Student: How does a nanobody grip a surface rich in threonine, serine and asparagine? That is the problem at this site on an endospore appendages core domain-containing protein from Bacillaceae.

Tutor: Such short side chains offer hydrogen bonds and small patches of carbon, but water competes for the polar groups. Every structure and binding effect we discuss is a prediction model's estimate, not a measurement.

Student: The target is: MCNSGCNTCCSPAQFFQEKICGNYVGTGTVVQVWSAPAGSYISGTFEIFNPTSNTALATGTVTPSGTITPSPGDSASISLNSPTTSFSINAAAGDTGTFCITLYKRIVA

The starting nanobody, our first incumbent, is: QVQLQESGGGLVQAGGSLRLSCAVSGITVSLSVMYWYRQAPGKQRELVAIIKEDGGADYADSAKGRFTISRDNTKNTVYLQMDNLKPEDTAVYYCNAYRDDNQYWGQGTQVTVSS

Folding the sequences together gives this model.
Amino acid sequence: MCNSGCNTCCSPAQFFQEKICGNYVGTGTVVQVWSAPAGSYISGTFEIFNPTSNTALATGTVTPSGTITPSPGDSASISLNSPTTSFSINAAAGDTGTFCITLYKRIVA
Amino acid sequence: QVQLQESGGGLVQAGGSLRLSCAVSGITVSLSVMYWYRQAPGKQRELVAIIKEDGGADYADSAKGRFTISRDNTKNTVYLQMDNLKPEDTAVYYCNAYRDDNQYWGQGTQVTVSS
């Protein structure tokens, strides 16, 4: 609780976490599953879950850089301490699974 | 304009080796995720190998231990070394590149392995 005379109360750290999870359905090609304007986020963790029922390794690619390749029955993640603008998944046609993205941005009032 | 041109396919005896090349122009291979796919007649196209931006490689189970993906950044070229070839490796092999939310395909090169 802030003392009186402060124009705003003492706030918690000025970071905002966003978590985005979804399903992917492989098409045999690369499909973008998330994007944001440049400068939206300062860091992030990107995760793919490739279930045992799938037929091939899956590829997750972060723009501008960073790629993970879990095999069926595995998961993979990559944490990046730099701005990212998109995440794309390449999985075999008919393969399915789950992805999660955890992002941080600085909130400026 | 981005172009991918495969070469190095042909007829080879079982147990033999081939080296496929994918010459790339219009994009830089070291900044791209590069793939080799193959498609046999009557089958779905399948991933064979991937080389990531950092140079790390991964392989389909059918290719592990026999195939090696590599690249030469000065020639902007990706390679697939295929050893101990088997008749089931007979297919059209395609090079593919992914960069900046765009995907590019080569025209394919035929590999035929006779018994």
């Amino acid at each position: 609780m802030c003392n009186s005379g402060c124009n705003t109360c003492c706030s918690p750290a000025q970071f905002f976490q966003e978590k985005i999870c979804g399903n992917y359905v492989g098409t045999g090609t690369v499909v973008q599953v998330w994007s944001a304007p440049a400068g939206s986020y300062i860091s992030g963790t990107f995760e793919i879950f490739n279930p045992t029922s799938n037929t091939a390794l899956a590829t997750g690619t972060v723009t501008p850089s960073g790629t993970i390749t879990p095999s069926p029955g595995d998961s993979a993640s990559i944490s990046l301490n730099s701005p990212t603008t998109s995440f794309s998944i390449n999985a075999a046609a008919g393969d399915t699974g789950t992805f999660c993205i955890t992002l941080y941005k600085r909130i400026v009032a | 304009q981005v172009q991918l041109q495969e070469s190095g396919g042909g007829l080879v005896q079982a147990g033999g080796s081939l080296r496929l090349s994918c010459a790339v122009s219009g994009i830089t291979v070291s900044l791209s995720v590069m793939y080799w796919y193959r498609q046999a007649p009557g089958k779905q196209r399948e991933l064979v190998a991937i080389i990531k931006e950092d140079g790390g490689a991964d392989y389909a189970d059918s290719a592990k231990g026999r195939f090696t993906i590599s690249r030469d950044n000065t020639k902007n070229t990706v390679y697939l070394q295929m050893d101990n070839l088997k008749p089931e490796d007979t297919a059209v092999y395609y090079c593919n590149a992914y960069r900046d939310d765009n995907q590019y395909w080569g025209q394919g090169t035929q590999v035929t392995v006779s018994s």

Both are numbered sequentially, and changes are always in the binder. In round one, does Y to K at position 35, with Y to L at position 98, improve or spoil binding?

Tutor: It is predicted to spoil it badly. Y35 rests on the target's T59 and N90, hydrogen-bonding to N90, while Y98 covers its V30, T61 and S88, bonding to S88. Without these rings, no reliable pose emerges.

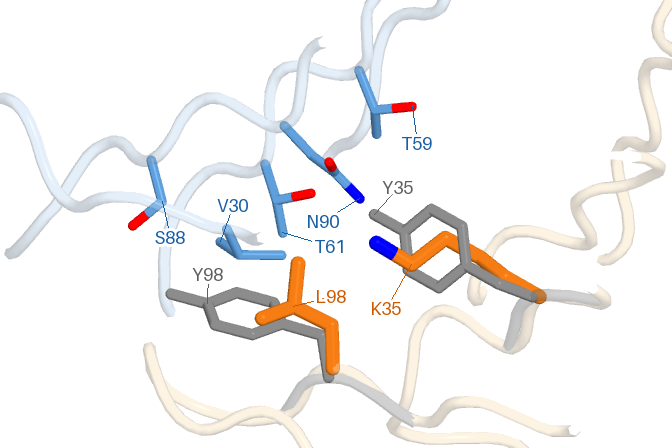
Y to K at 35 and Y to L at 98, laid onto the earlier pose near target V30, T59, T61, S88 and N90, with old side chains gray, new ones orange and target residues blue. Only one of the repeated predictions is pictured each time, with dashes for its possible hydrogen bonds; the description keeps to bonds found in a majority of the models.

Student: Is V to L at position 33, in CDR1, likely to hurt?

Tutor: Yes, severely, by prediction. V33 sits against the target's loop residue T67, and leucine yields no dependable pose. Perhaps space is tight.

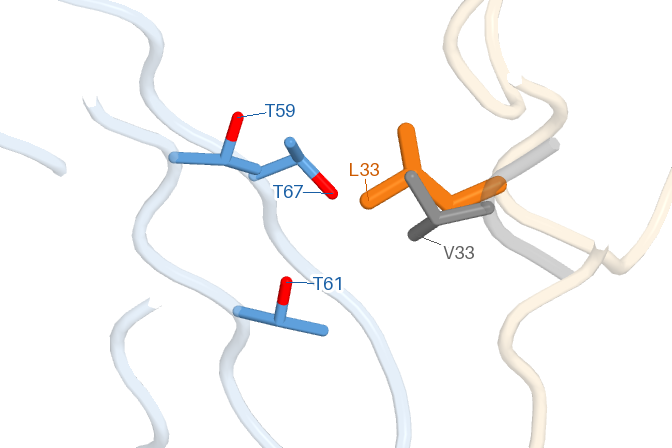
V to L at 33, near target T59, T61 and T67.

Student: Does V to I at position 33 hold the target more firmly?

Tutor: No, far less firmly in the model, again without a trustworthy pose. Isoleucine keeps valine's branching, so even one extra carbon seems too much beside the target's T67.

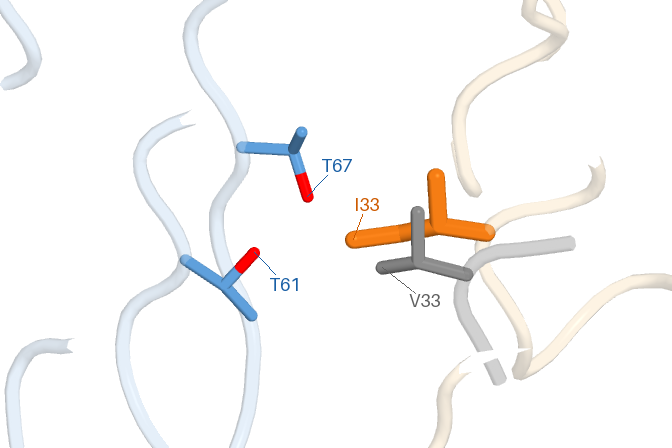
V to I at 33, near target T61 and T67.

Student: What does Y to L at position 98, with D to G at position 101, do to binding?

Tutor: It sharply weakens predicted binding. In CDR3, L98 still touches the target's V30 and T61 but loses S88. G101 gives up aspartate's hydrogen bonds to target Q32 and S86, and only grazes T63. Either loss could be responsible.

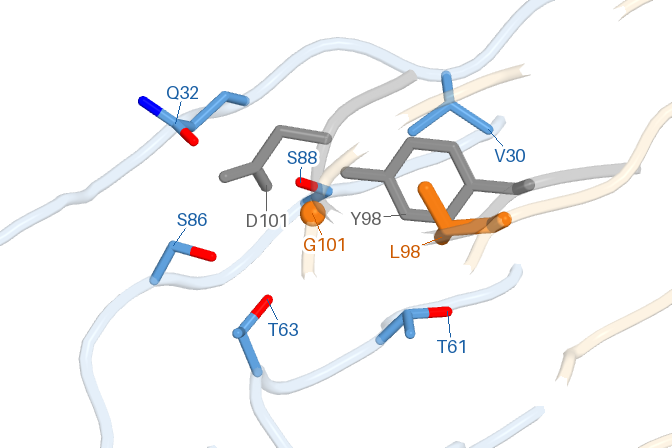
Y to L at 98 and D to G at 101, near target V30, Q32, T61, S86 and S88.

Student: Would Y to D at position 35, with K to R at position 52, hurt?

Tutor: Yes, the expected loss is large, and the pose is uncertain. A short, charged side chain replaces the ring on the target's T59 and N90, while a bulkier tip replaces lysine's beside its T67 and T69. Their effects can't be separated.

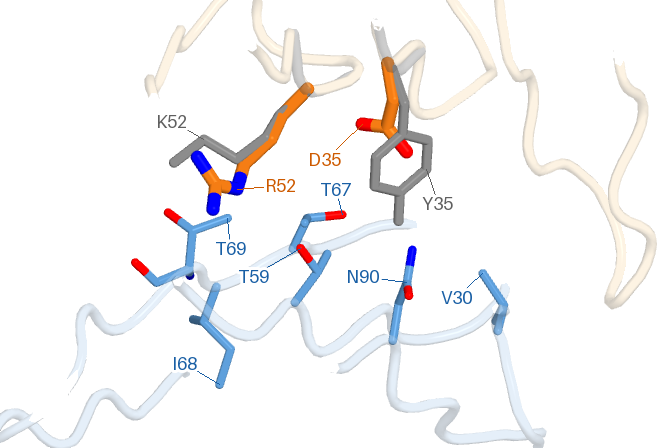
Y to D at 35 and K to R at 52, laid onto the earlier pose near target T59, T67, T69 and N90.

Student: Does D to H at position 58, in CDR2, tighten the grip?

Tutor: No, the modelled grip is much looser. Histidine keeps the hydrogen bond to target T69 and adds packing there, and K52 and D101 gain contacts. But V33, L47 and I50 lose their packing on target T67, L57 and T69 respectively, so the rigid ring may unsettle the wider fit.

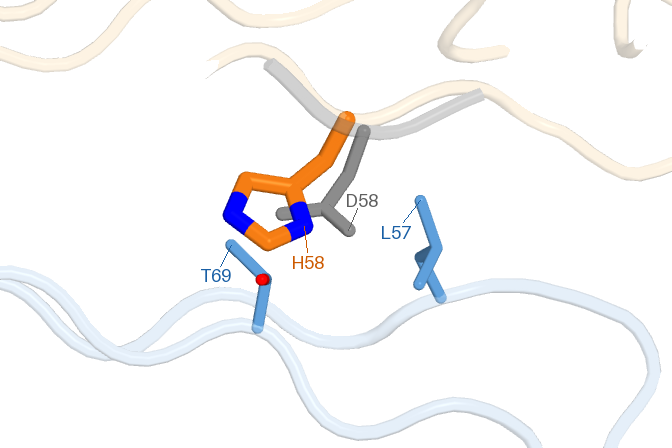
D to H at 58, near target L57 and T69.

Student: Does Y to W at position 35 help or harm?

Tutor: It helps greatly in the prediction, and becomes the incumbent. Tryptophan keeps tyrosine's packing on the target's T59 and N90, reaches V30 too, and hydrogen-bonds to T59 instead of N90. D101 also settles against target T63. The broader ring probably covers more exposed carbon while still offering a donor.

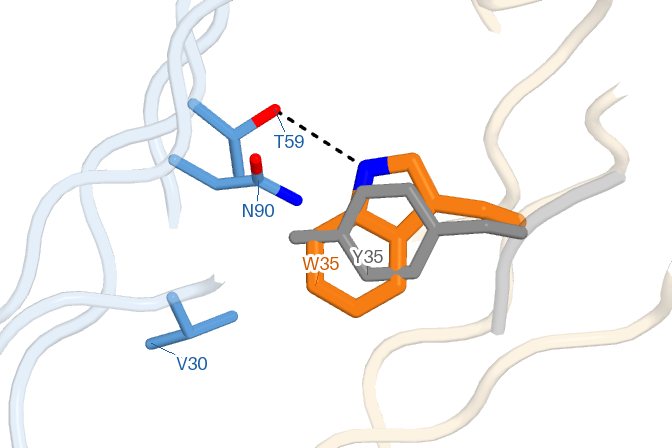
Y to W at 35, near target V30, T59 and N90.

Student: Is W to Y at position 35, with K to D at position 52, damaging?

Tutor: Yes, heavily, as computed, with no reliable pose. Reverting surrenders tryptophan's advantage, and aspartate lacks the long chain that lysine lays on the target's T67 and T69. The change at 52 isn't tested alone.

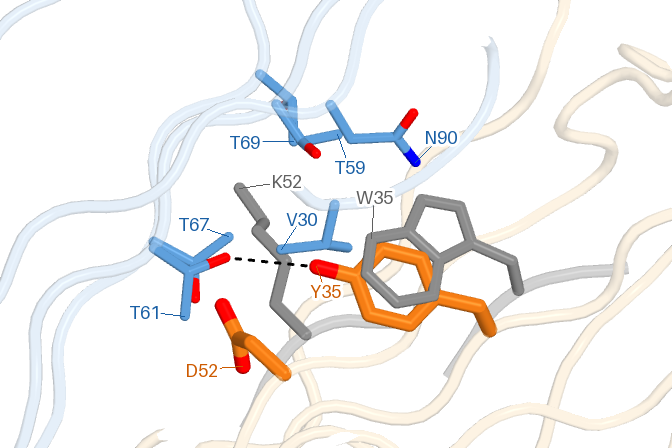
W to Y at 35 and K to D at 52, near target V30, T59, T67, T69 and N90.

Student: Does D to R at position 58, with N to D at position 96, bind more firmly?

Tutor: Yes, predicted binding is firmer, and both changes enter the incumbent. Where D58 bonded only to target T69, arginine bonds to T69's side chain and backbone and to S71, and lies against L57 and T69. I50 shifts from target T59 to L57. N96 brushed target N90, whereas D96 has no lasting contact. Arginine's reach and donors offer a plausible explanation, but neither change is isolated.

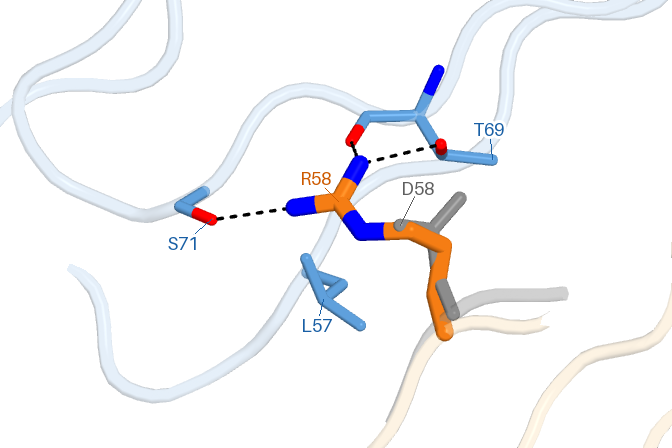
D to R at 58, near target L57, T69 and S71.

Student: Does R to S at position 99 improve or spoil things?

Tutor: Seemingly neither, in the model, so the incumbent stays. R99 only skims the target's P64, and serine has no steady partner.

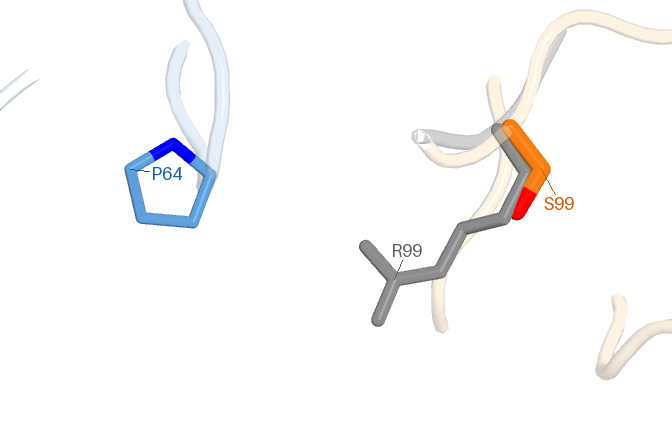
R to S at 99, near target P64.

Student: Is D to N at position 101 likely to hurt?

Tutor: Yes, the predicted damage is large. In the incumbent, D101 hydrogen-bonds to the target's T63 and S86. Asparagine is similar in size yet gives no dependable pose, suggesting that those hydroxyls prefer a charged acceptor.

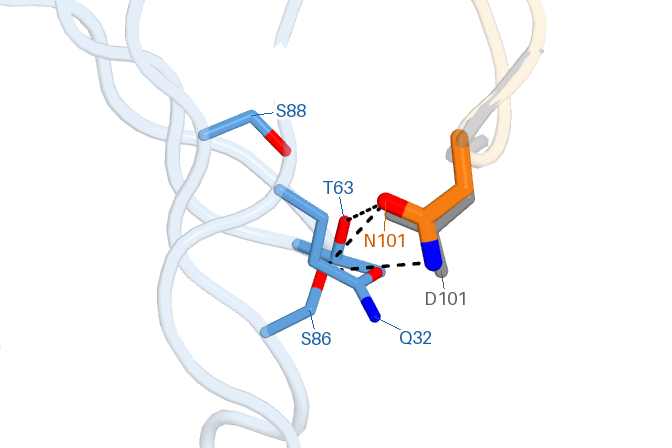
D to N at 101, near target Q32, T63 and S86.

Student: Is the hold firmer with W to L at position 35 and D to A at position 101?

Tutor: No, it is computed to be far weaker, with the pose unresolved. Leucine can't donate tryptophan's hydrogen bond to target T59, and alanine can't accept any from T63 or S86 through its side chain.

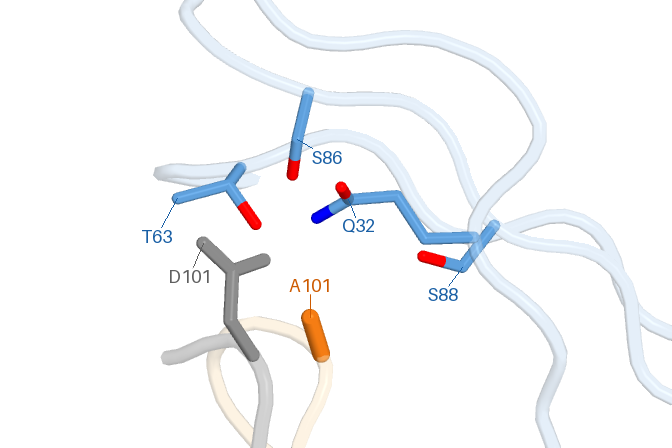
D to A at 101, laid onto the earlier pose near target T63 and S86.

Student: And does D to A at position 101 alone help or harm?

Tutor: It greatly harms predicted binding. Alanine merely brushes the target's T63 and S86. W35, I50 and K52 also slip off target N90, L57 and T69 respectively, though I50 regains T59. Aspartate may help position the whole binder.

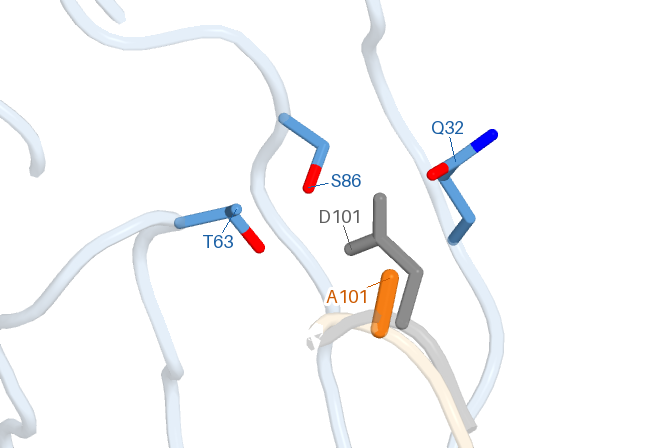
D to A at 101, near target Q32, T63 and S86.

Student: Would R to W at position 99 hurt?

Tutor: No, the modelled interaction stays about the same, and R99 remains. Tryptophan drops the faint touch on target P64 and finds no steady replacement. Large or small, this side chain seems to matter little.

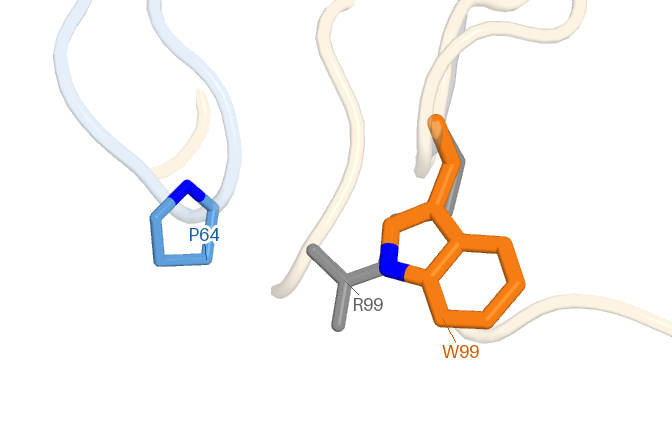
R to W at 99, near target P64.

Student: Does Q to K at position 103 strengthen the hold?

Tutor: No, the expected hold is much weaker, and no convincing pose appears. Q103 lies on the target's T29 and V30 and bonds to V30's backbone. Lysine's charged tip may be a poor substitute for that neutral amide.

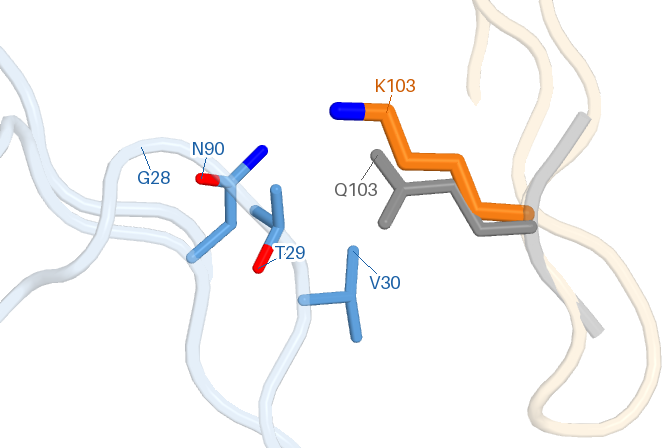
Q to K at 103, laid onto the earlier pose near target T29 and V30.

Student: Does Y to M at position 59 improve or spoil binding?

Tutor: Neither appreciably, by prediction, so the incumbent stands. Both side chains scarcely reach the target's L57.

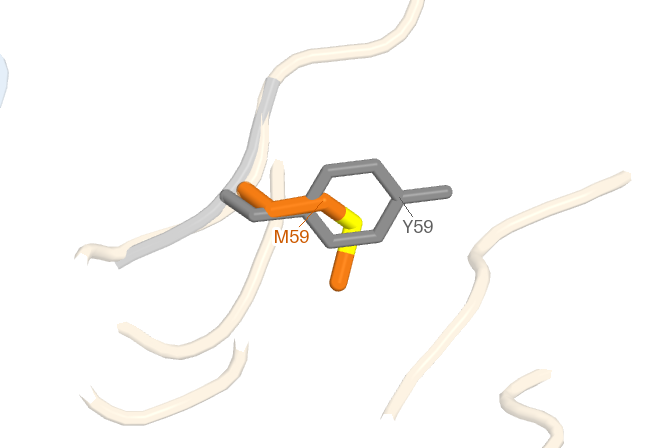
Y to M at 59, with no target residue close enough to draw.

Student: Is Y to F at position 98, with D to Q at position 101, likely to hurt?

Tutor: Yes, predicted binding falls steeply, leaving no reliable pose. Phenylalanine lacks the hydroxyl for bonding to target S88, and glutamine brings a longer, neutral group to T63 and S86. The other replacements at 101 suggest glutamine alone might explain it.

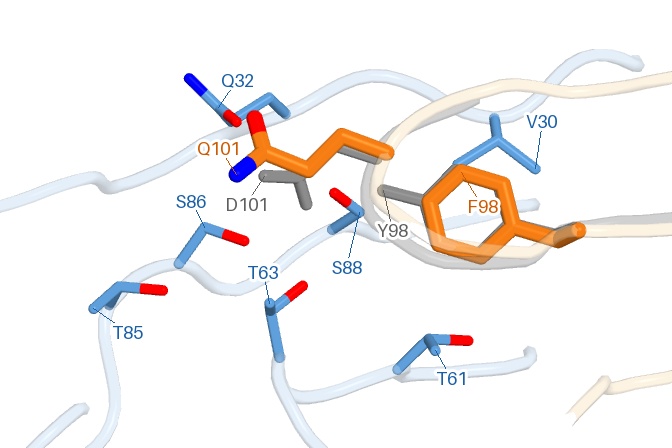
Y to F at 98 and D to Q at 101, near target T63, S86 and S88.

Student: Which design is best overall?

Tutor: The incumbent from round nine, carrying W35, R58 and D96. Its modelled interface is confident, and its predicted binding is far better than the start's.

Its sequence is: QVQLQESGGGLVQAGGSLRLSCAVSGITVSLSVMWWYRQAPGKQRELVAIIKEDGGARYADSAKGRFTISRDNTKNTVYLQMDNLKPEDTAVYYCDAYRDDNQYWGQGTQVTVSS

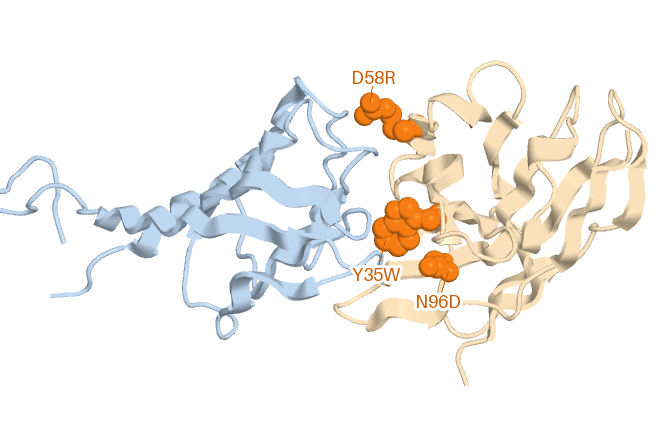
The final complex, with the target pale blue, the binder pale orange and the changed side chains as orange spheres.

Student: So what does this target want?

Tutor: The predictions favor side chains that both cover carbon and make hydrogen bonds. W35 across the target's V30, T59 and N90 is the clearest case. R58 along its L57, T69 and S71 looks similar, though it arrives with D96. They also favor a compact valine at 33, aspartate at 101 for the target's hydroxyls, and glutamine at 103 for its V30 backbone.

Y98 and K52 look worth keeping, although they only change in pairs. The binder's Y37, L47, I50 and E53 complete the interface but go untested, while positions 59 and 99 appear tolerant. The predictions disfavor extra bulk at 33, histidine at 58, neutral replacements at 101 and lysine at 103.